Mutating a minibinder against an archaeal adenylyltransferase

Target, nicotinamide-nucleotide adenylyltransferase from Sulfurisphaera tokodaii: MRAVFPGRFQPFHLGHLAVIEWLLSKYDELIIVVGSGKDSHTIYNPFTAGERILMIKKGLKEFNVDFTRVIFFPIMDSFTSGLWIRNLELYSPKFDVVVSGNPLVISDAREAGYIVDLPPMFNREMYNATKIRKLMLENNESWSELVPKSVYSFIKEIKGDERLRDIARNDY

Starting binder, 76 residues: SKKNKKKLKKFEKYIKKQKLRILAANLITQKDGTVRLVVFLEDKKGKLKKYILHFKNLKEARKAKKEVNKLAEKQR

The two are predicted to dock like this:
């Protein structure tokens, strides 16, 4: 069975990693759908689709996740458009289940005729992307504890936390 | 096959000329048994693009996917 795990991953964090590991214990393969793939260099979407996919790959490699079981799919639009599932159907392998706790994603998946599986909440209060971005804005390095070490290093290499602070200062 | 090597060389020239980063490469088997290798790409401005390679069967497409992944690793 193949499951779809949609998200923005802005950035990829340890909560996402835990969900992916759980999904791979339950399903044979996983399609990771990276939403809002055209959006980058904004307060709410500081990273490009390519940067986010690379973060996920680095984190999965750090934790020895089998890449042959993982498929990446960047989509242009946000999950609010309703067209993202149709594009996924045209350009990805067949899938059986959509995995999400997002009401809009759940609604779209059910209307398209897919089964929805709810991911467990792995320390949702600690691991969420909004909190991580807030800590980056505050120049508070404690966000380093919320992401894989390889993702932390990558974000520092591209100066991604500085990028976010620069955007907030200049209101891009 | 020689045909498949030409397809990959054309793809490689295209991504170099357009300075495109390889994001993902997905195999889709069609009803007639032919296979598409859908390659997702990103330019320097973050704009997403697709490039599709066509193969007669899954065996040939899997070999091509391995070569595309090698190109992606060289890009970092």

The site covers a target strand (I71 to I75), a helix carrying G50 and I53, and a patch from L90 to P93. The binder meets it with three strands, mixing nonpolar contacts with hydrogen bonds from its N26, R36 and E42. Nothing here has been made or assayed; all structures and binding effects are predictions. Each candidate is compared with the template, the best binder so far, and mutations are always in the binder.

The first candidate is E42->N. E42, on the second strand, hydrogen bonds to target T48 and the backbone of target G50. Computed binding goes down sharply, and no reliable bound structure emerges. Asparagine is shorter and neutral, so it probably cannot replace a carboxylate reaching toward the start of the target helix.

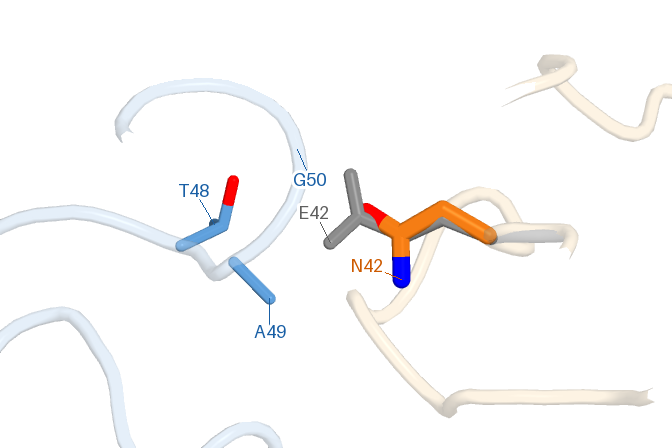
E42->N overlaid on the template pose near target T48, A49 and G50, with the old side chain gray, the new one orange and the target blue. Dashes in these pictures mark polar contacts in a single prediction; some don't hold up in repeat predictions, and the text doesn't count them.

Next comes A24->K + G46->Y + L48->Y. A24 rests against target F72, G46 grazes target G37 and T48, and L48 lies on target G37, P74 and M76. This candidate ranks far lower, with its placement uncertain. Every replacement is larger, so crowding is plausible, but none can be singled out.

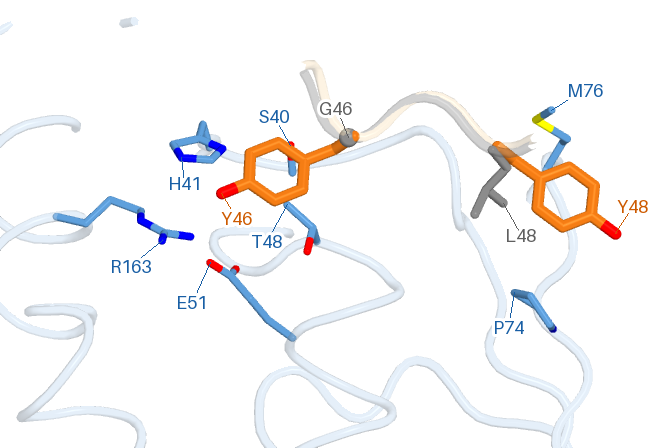
L48->Y and G46->Y overlaid on the template pose, near target residues including T48, P74 and M76.

I28->V trims a first-strand residue that contacts target Y91 and S92. The modelled interface improves, and this becomes the template. Valine keeps those contacts, and binder I52 now meets target Y91 too. The smaller branched side chain may let the sheet settle closer to the tyrosine.

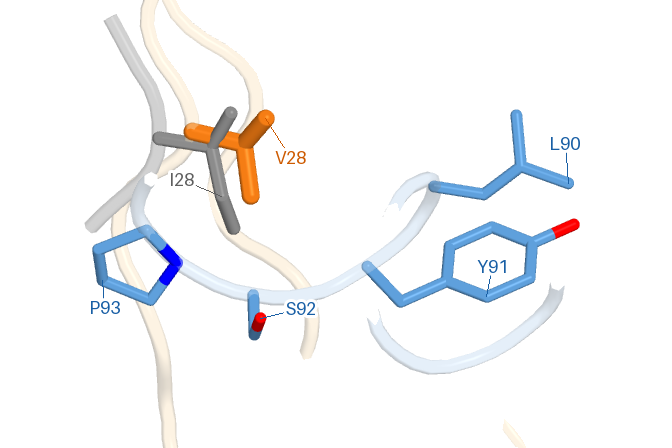
I28->V beside target L90, Y91, S92 and P93.

L23->V shortens a first-strand residue lying against target G50 and I53. The mutation is predicted to diminish binding greatly, leaving no dependable pose. Lost reach toward the helix might contribute in this template, though there are no contacts to confirm it.

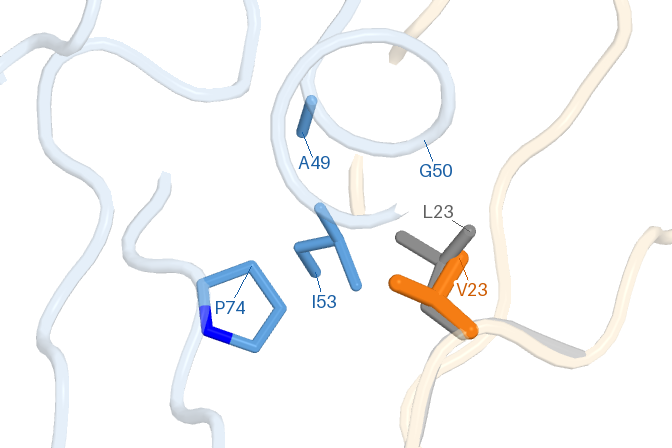
L23->V overlaid on the template pose near target G50, I53 and P74.

K74->A removes a charge from the binder's second helix, where the lysine has no lasting target contact. Computed binding holds level, and the template stays. Alanine is likewise clear of the interface.

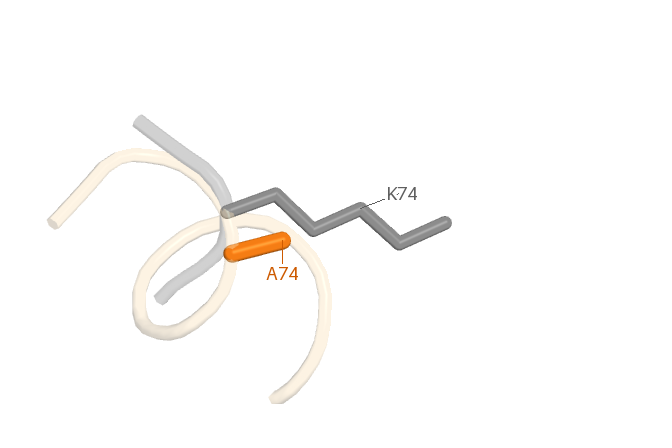
K74->A, with no target residue close enough to draw.

In L23->N + L27->R + K45->R, the old L23 contacts target G50 and I53, L27 brushes target P93, and the loop residue K45 brushes target S40. The modelled interface deteriorates badly, and the binder cannot be placed with confidence. A polar amide may suit the nonpolar spot at position 23 poorly, but either arginine could also be responsible.

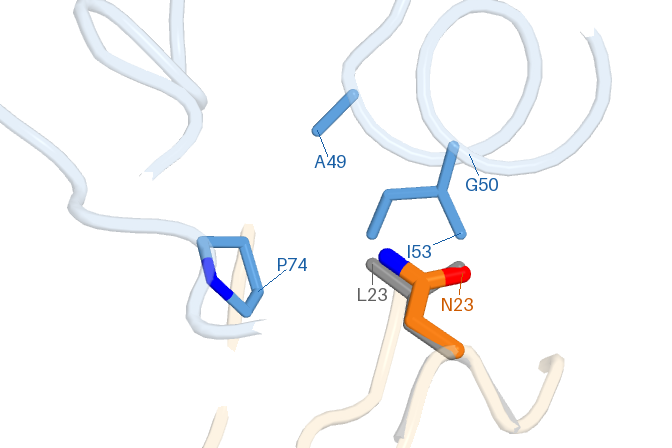
L23->N overlaid on the template pose near target G50, I53 and P74.

K70->R swaps positive residues on the second helix, at a position without steady target contact. The candidate ranks about the same and is set aside. Arginine finds no partner on the target either.

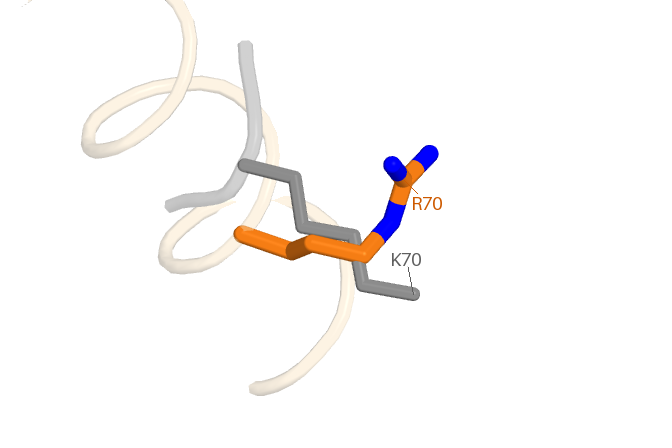
K70->R, with no target residue in drawing range.

L23->M + V28->D + R36->I alters L23 against target G50 and I53, V28 against target Y91 and S92, and R36, which hydrogen bonds to the backbone of target L90. Computed binding drops steeply, with no trustworthy pose. Isoleucine's side chain cannot hydrogen bond, and aspartate brings charge to an aromatic contact. Either could be costly, as could the methionine.

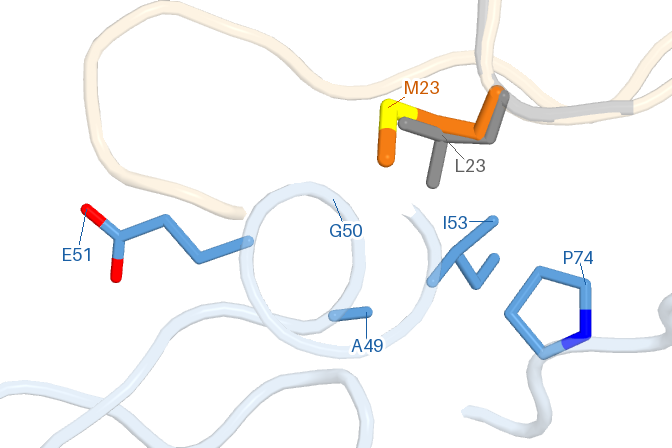
L23->M overlaid on the template pose near target G50, E51, I53 and P74.

R76->Q changes the binder's last residue, which only skims target L54. This is predicted to boost binding and is carried forward. Glutamine makes no steady contact, so the contacts do not explain the gain. Removing a positive charge near target K57 is one possibility.

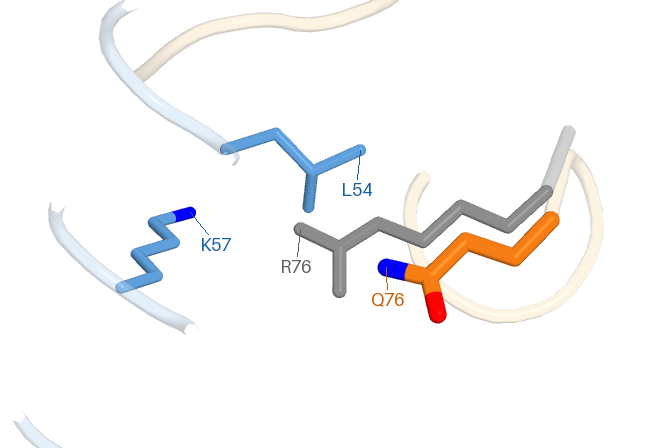
R76->Q near target L54 and K57.

E42->P replaces the glutamate bonded to target T48 and the G50 backbone. The result ranks far below the template and has no convincing bound arrangement. Proline lacks a polar side chain and can distort a strand. Together with the asparagine result, this suggests that glutamate's reach and charge matter here.

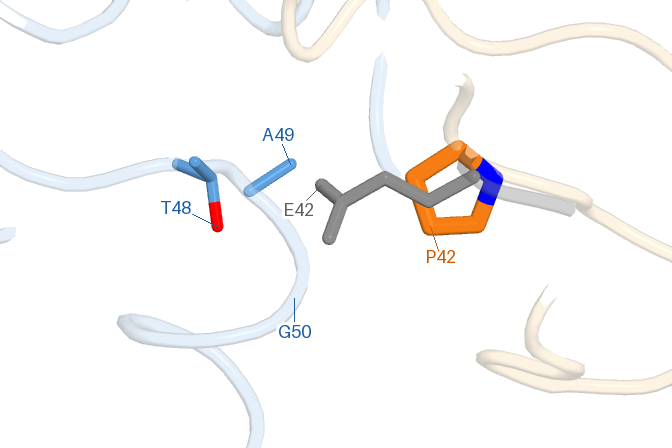
E42->P overlaid on the template pose near target T48, A49 and G50.

K3->S falls in the first helix, where the lysine has no regular target partner. Computed binding is essentially unchanged, and the mutation is not kept. Serine also stays off the interface.

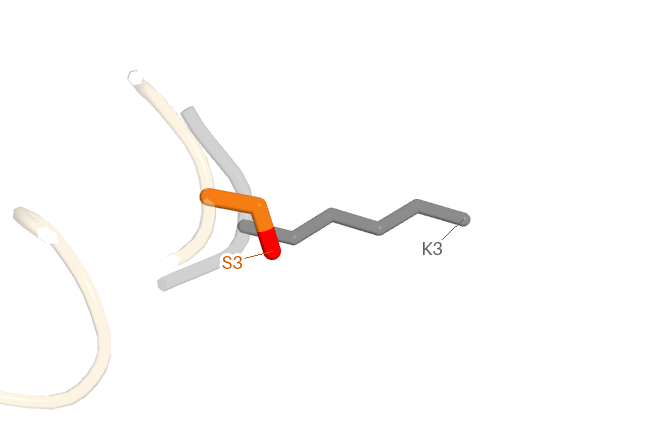
K3->S, with no target residue near enough to show.

R62->K exchanges another second-helix residue that lacks steady target contact. The modelled interface is much the same, so the template stands. Lysine preserves the charge and adds no contact.

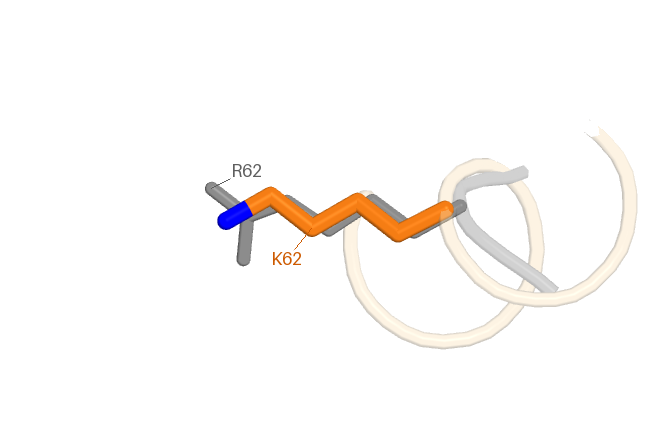
R62->K, with no target residue close enough to appear.

L23->I + E42->S + L48->R changes L23 at target G50 and I53, E42 at target T48 and G50, and L48 at target P74 and M76. Together they are predicted to diminish binding severely, and the pose is unresolved. Losing the glutamate could be enough, judging by the single mutations there. Arginine may also sit poorly on a nonpolar patch, but its effect is not isolated.

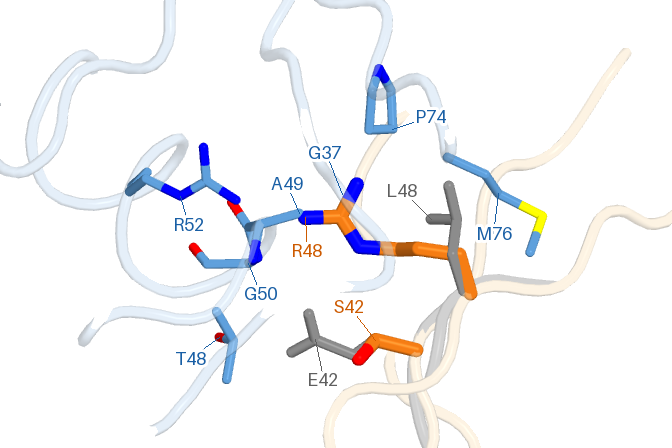
L48->R and E42->S overlaid on the template pose near target residues including T48, G50, P74 and M76.

F40->M replaces a second-strand ring resting on target F73 and P74. Computed binding goes down, and the template is retained. Methionine touches the same residues and binder L23 gains contact with target P74, but binder E42 loses its hydrogen bond to target T48. The flat, rigid ring may hold the sheet in position better than a flexible chain.

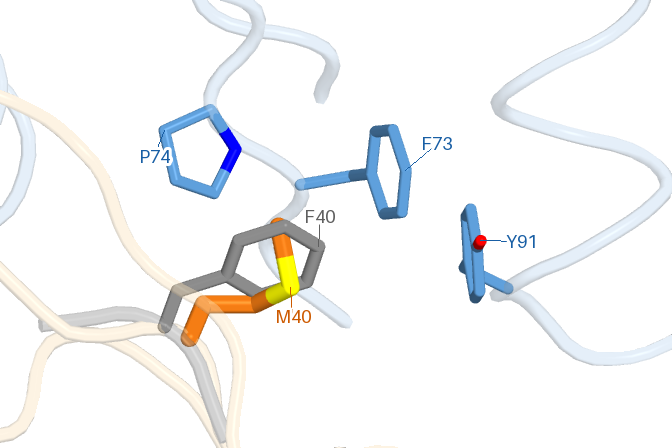
F40->M beside target F73, P74 and Y91.

Q18->E + L23->V + K49->E combines a mutation at the contact with target G50 and I53 with two at residues lacking steady contacts, Q18 in the first helix and K49 on the third strand. The candidate ranks higher and becomes the template. V23 touches target G50 but not I53, neither glutamate makes a steady contact, and the backbone of binder K45 gains a hydrogen bond to target S40.

L23->V alone was predicted to be very damaging before Q76 was present, so its effect seems to depend on the surrounding sequence. The glutamates reduce the positive charge of a lysine-rich binder, which may help, but no single mutation can take the credit.

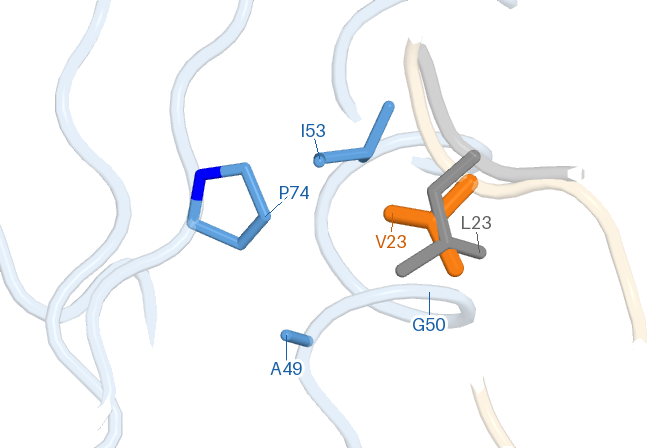
L23->V beside target A49, G50, I53 and P74.

K50->P replaces a third-strand lysine lying against target Y91. Computed binding barely moves, and the template keeps its lysine. Proline contacts target M76 instead, as binder F40 now also does, and binder N26 gains hydrogen bonds to target S92 and the Y91 backbone. These gains may be offset by the lost tyrosine contact or by proline's poor fit in a strand.

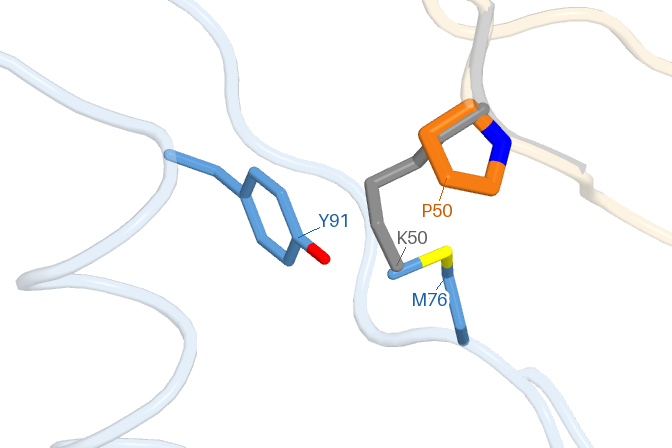
K50->P near target M76 and Y91.

The best design carries Q18->E + L23->V + I28->V + K49->E + R76->Q. It ranks far higher than the starting binder, and its interface is predicted with confidence.

Final binder: SKKNKKKLKKFEKYIKKEKLRIVAANLVTQKDGTVRLVVFLEDKKGKLEKYILHFKNLKEARKAKKEVNKLAEKQQ

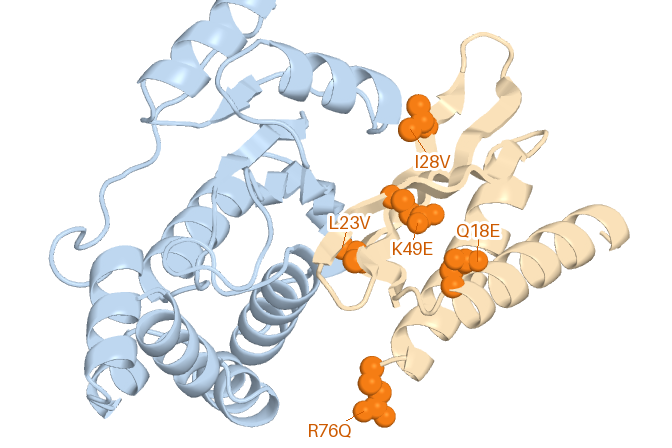
The final complex, with the target pale blue, the binder pale orange and side chains that differ from the start as orange spheres.

For this target, the predictions favor a sheet with a nonpolar centre and well-placed polar anchors. The clearest preferences are glutamate at binder position 42, hydrogen bonding to target T48 and the A49 and G50 backbone, and phenylalanine at 40, against target F73 and P74. Target Y91 is met by binder V28, V38 and K50, with valine preferred over isoleucine at 28. Position 23 faces target G50 and takes leucine or, in the right background, valine.

The best model also keeps a small A24 against target F72, a nonpolar L48 on target A49, P74 and M76, and hydrogen bonds from binder N26, R36 and K45 to target F72, L90 and S40, respectively. None of these binder residues was varied alone, so their individual importance is less certain.

The predictions argue against shortening or neutralizing binder E42, giving up the F40 ring, or adding bulk or charge at several contact positions at once. Single changes at binder positions 3, 62, 70 and 74 make little computed difference, while less positive charge at 76, and possibly at 18 and 49, appears favorable.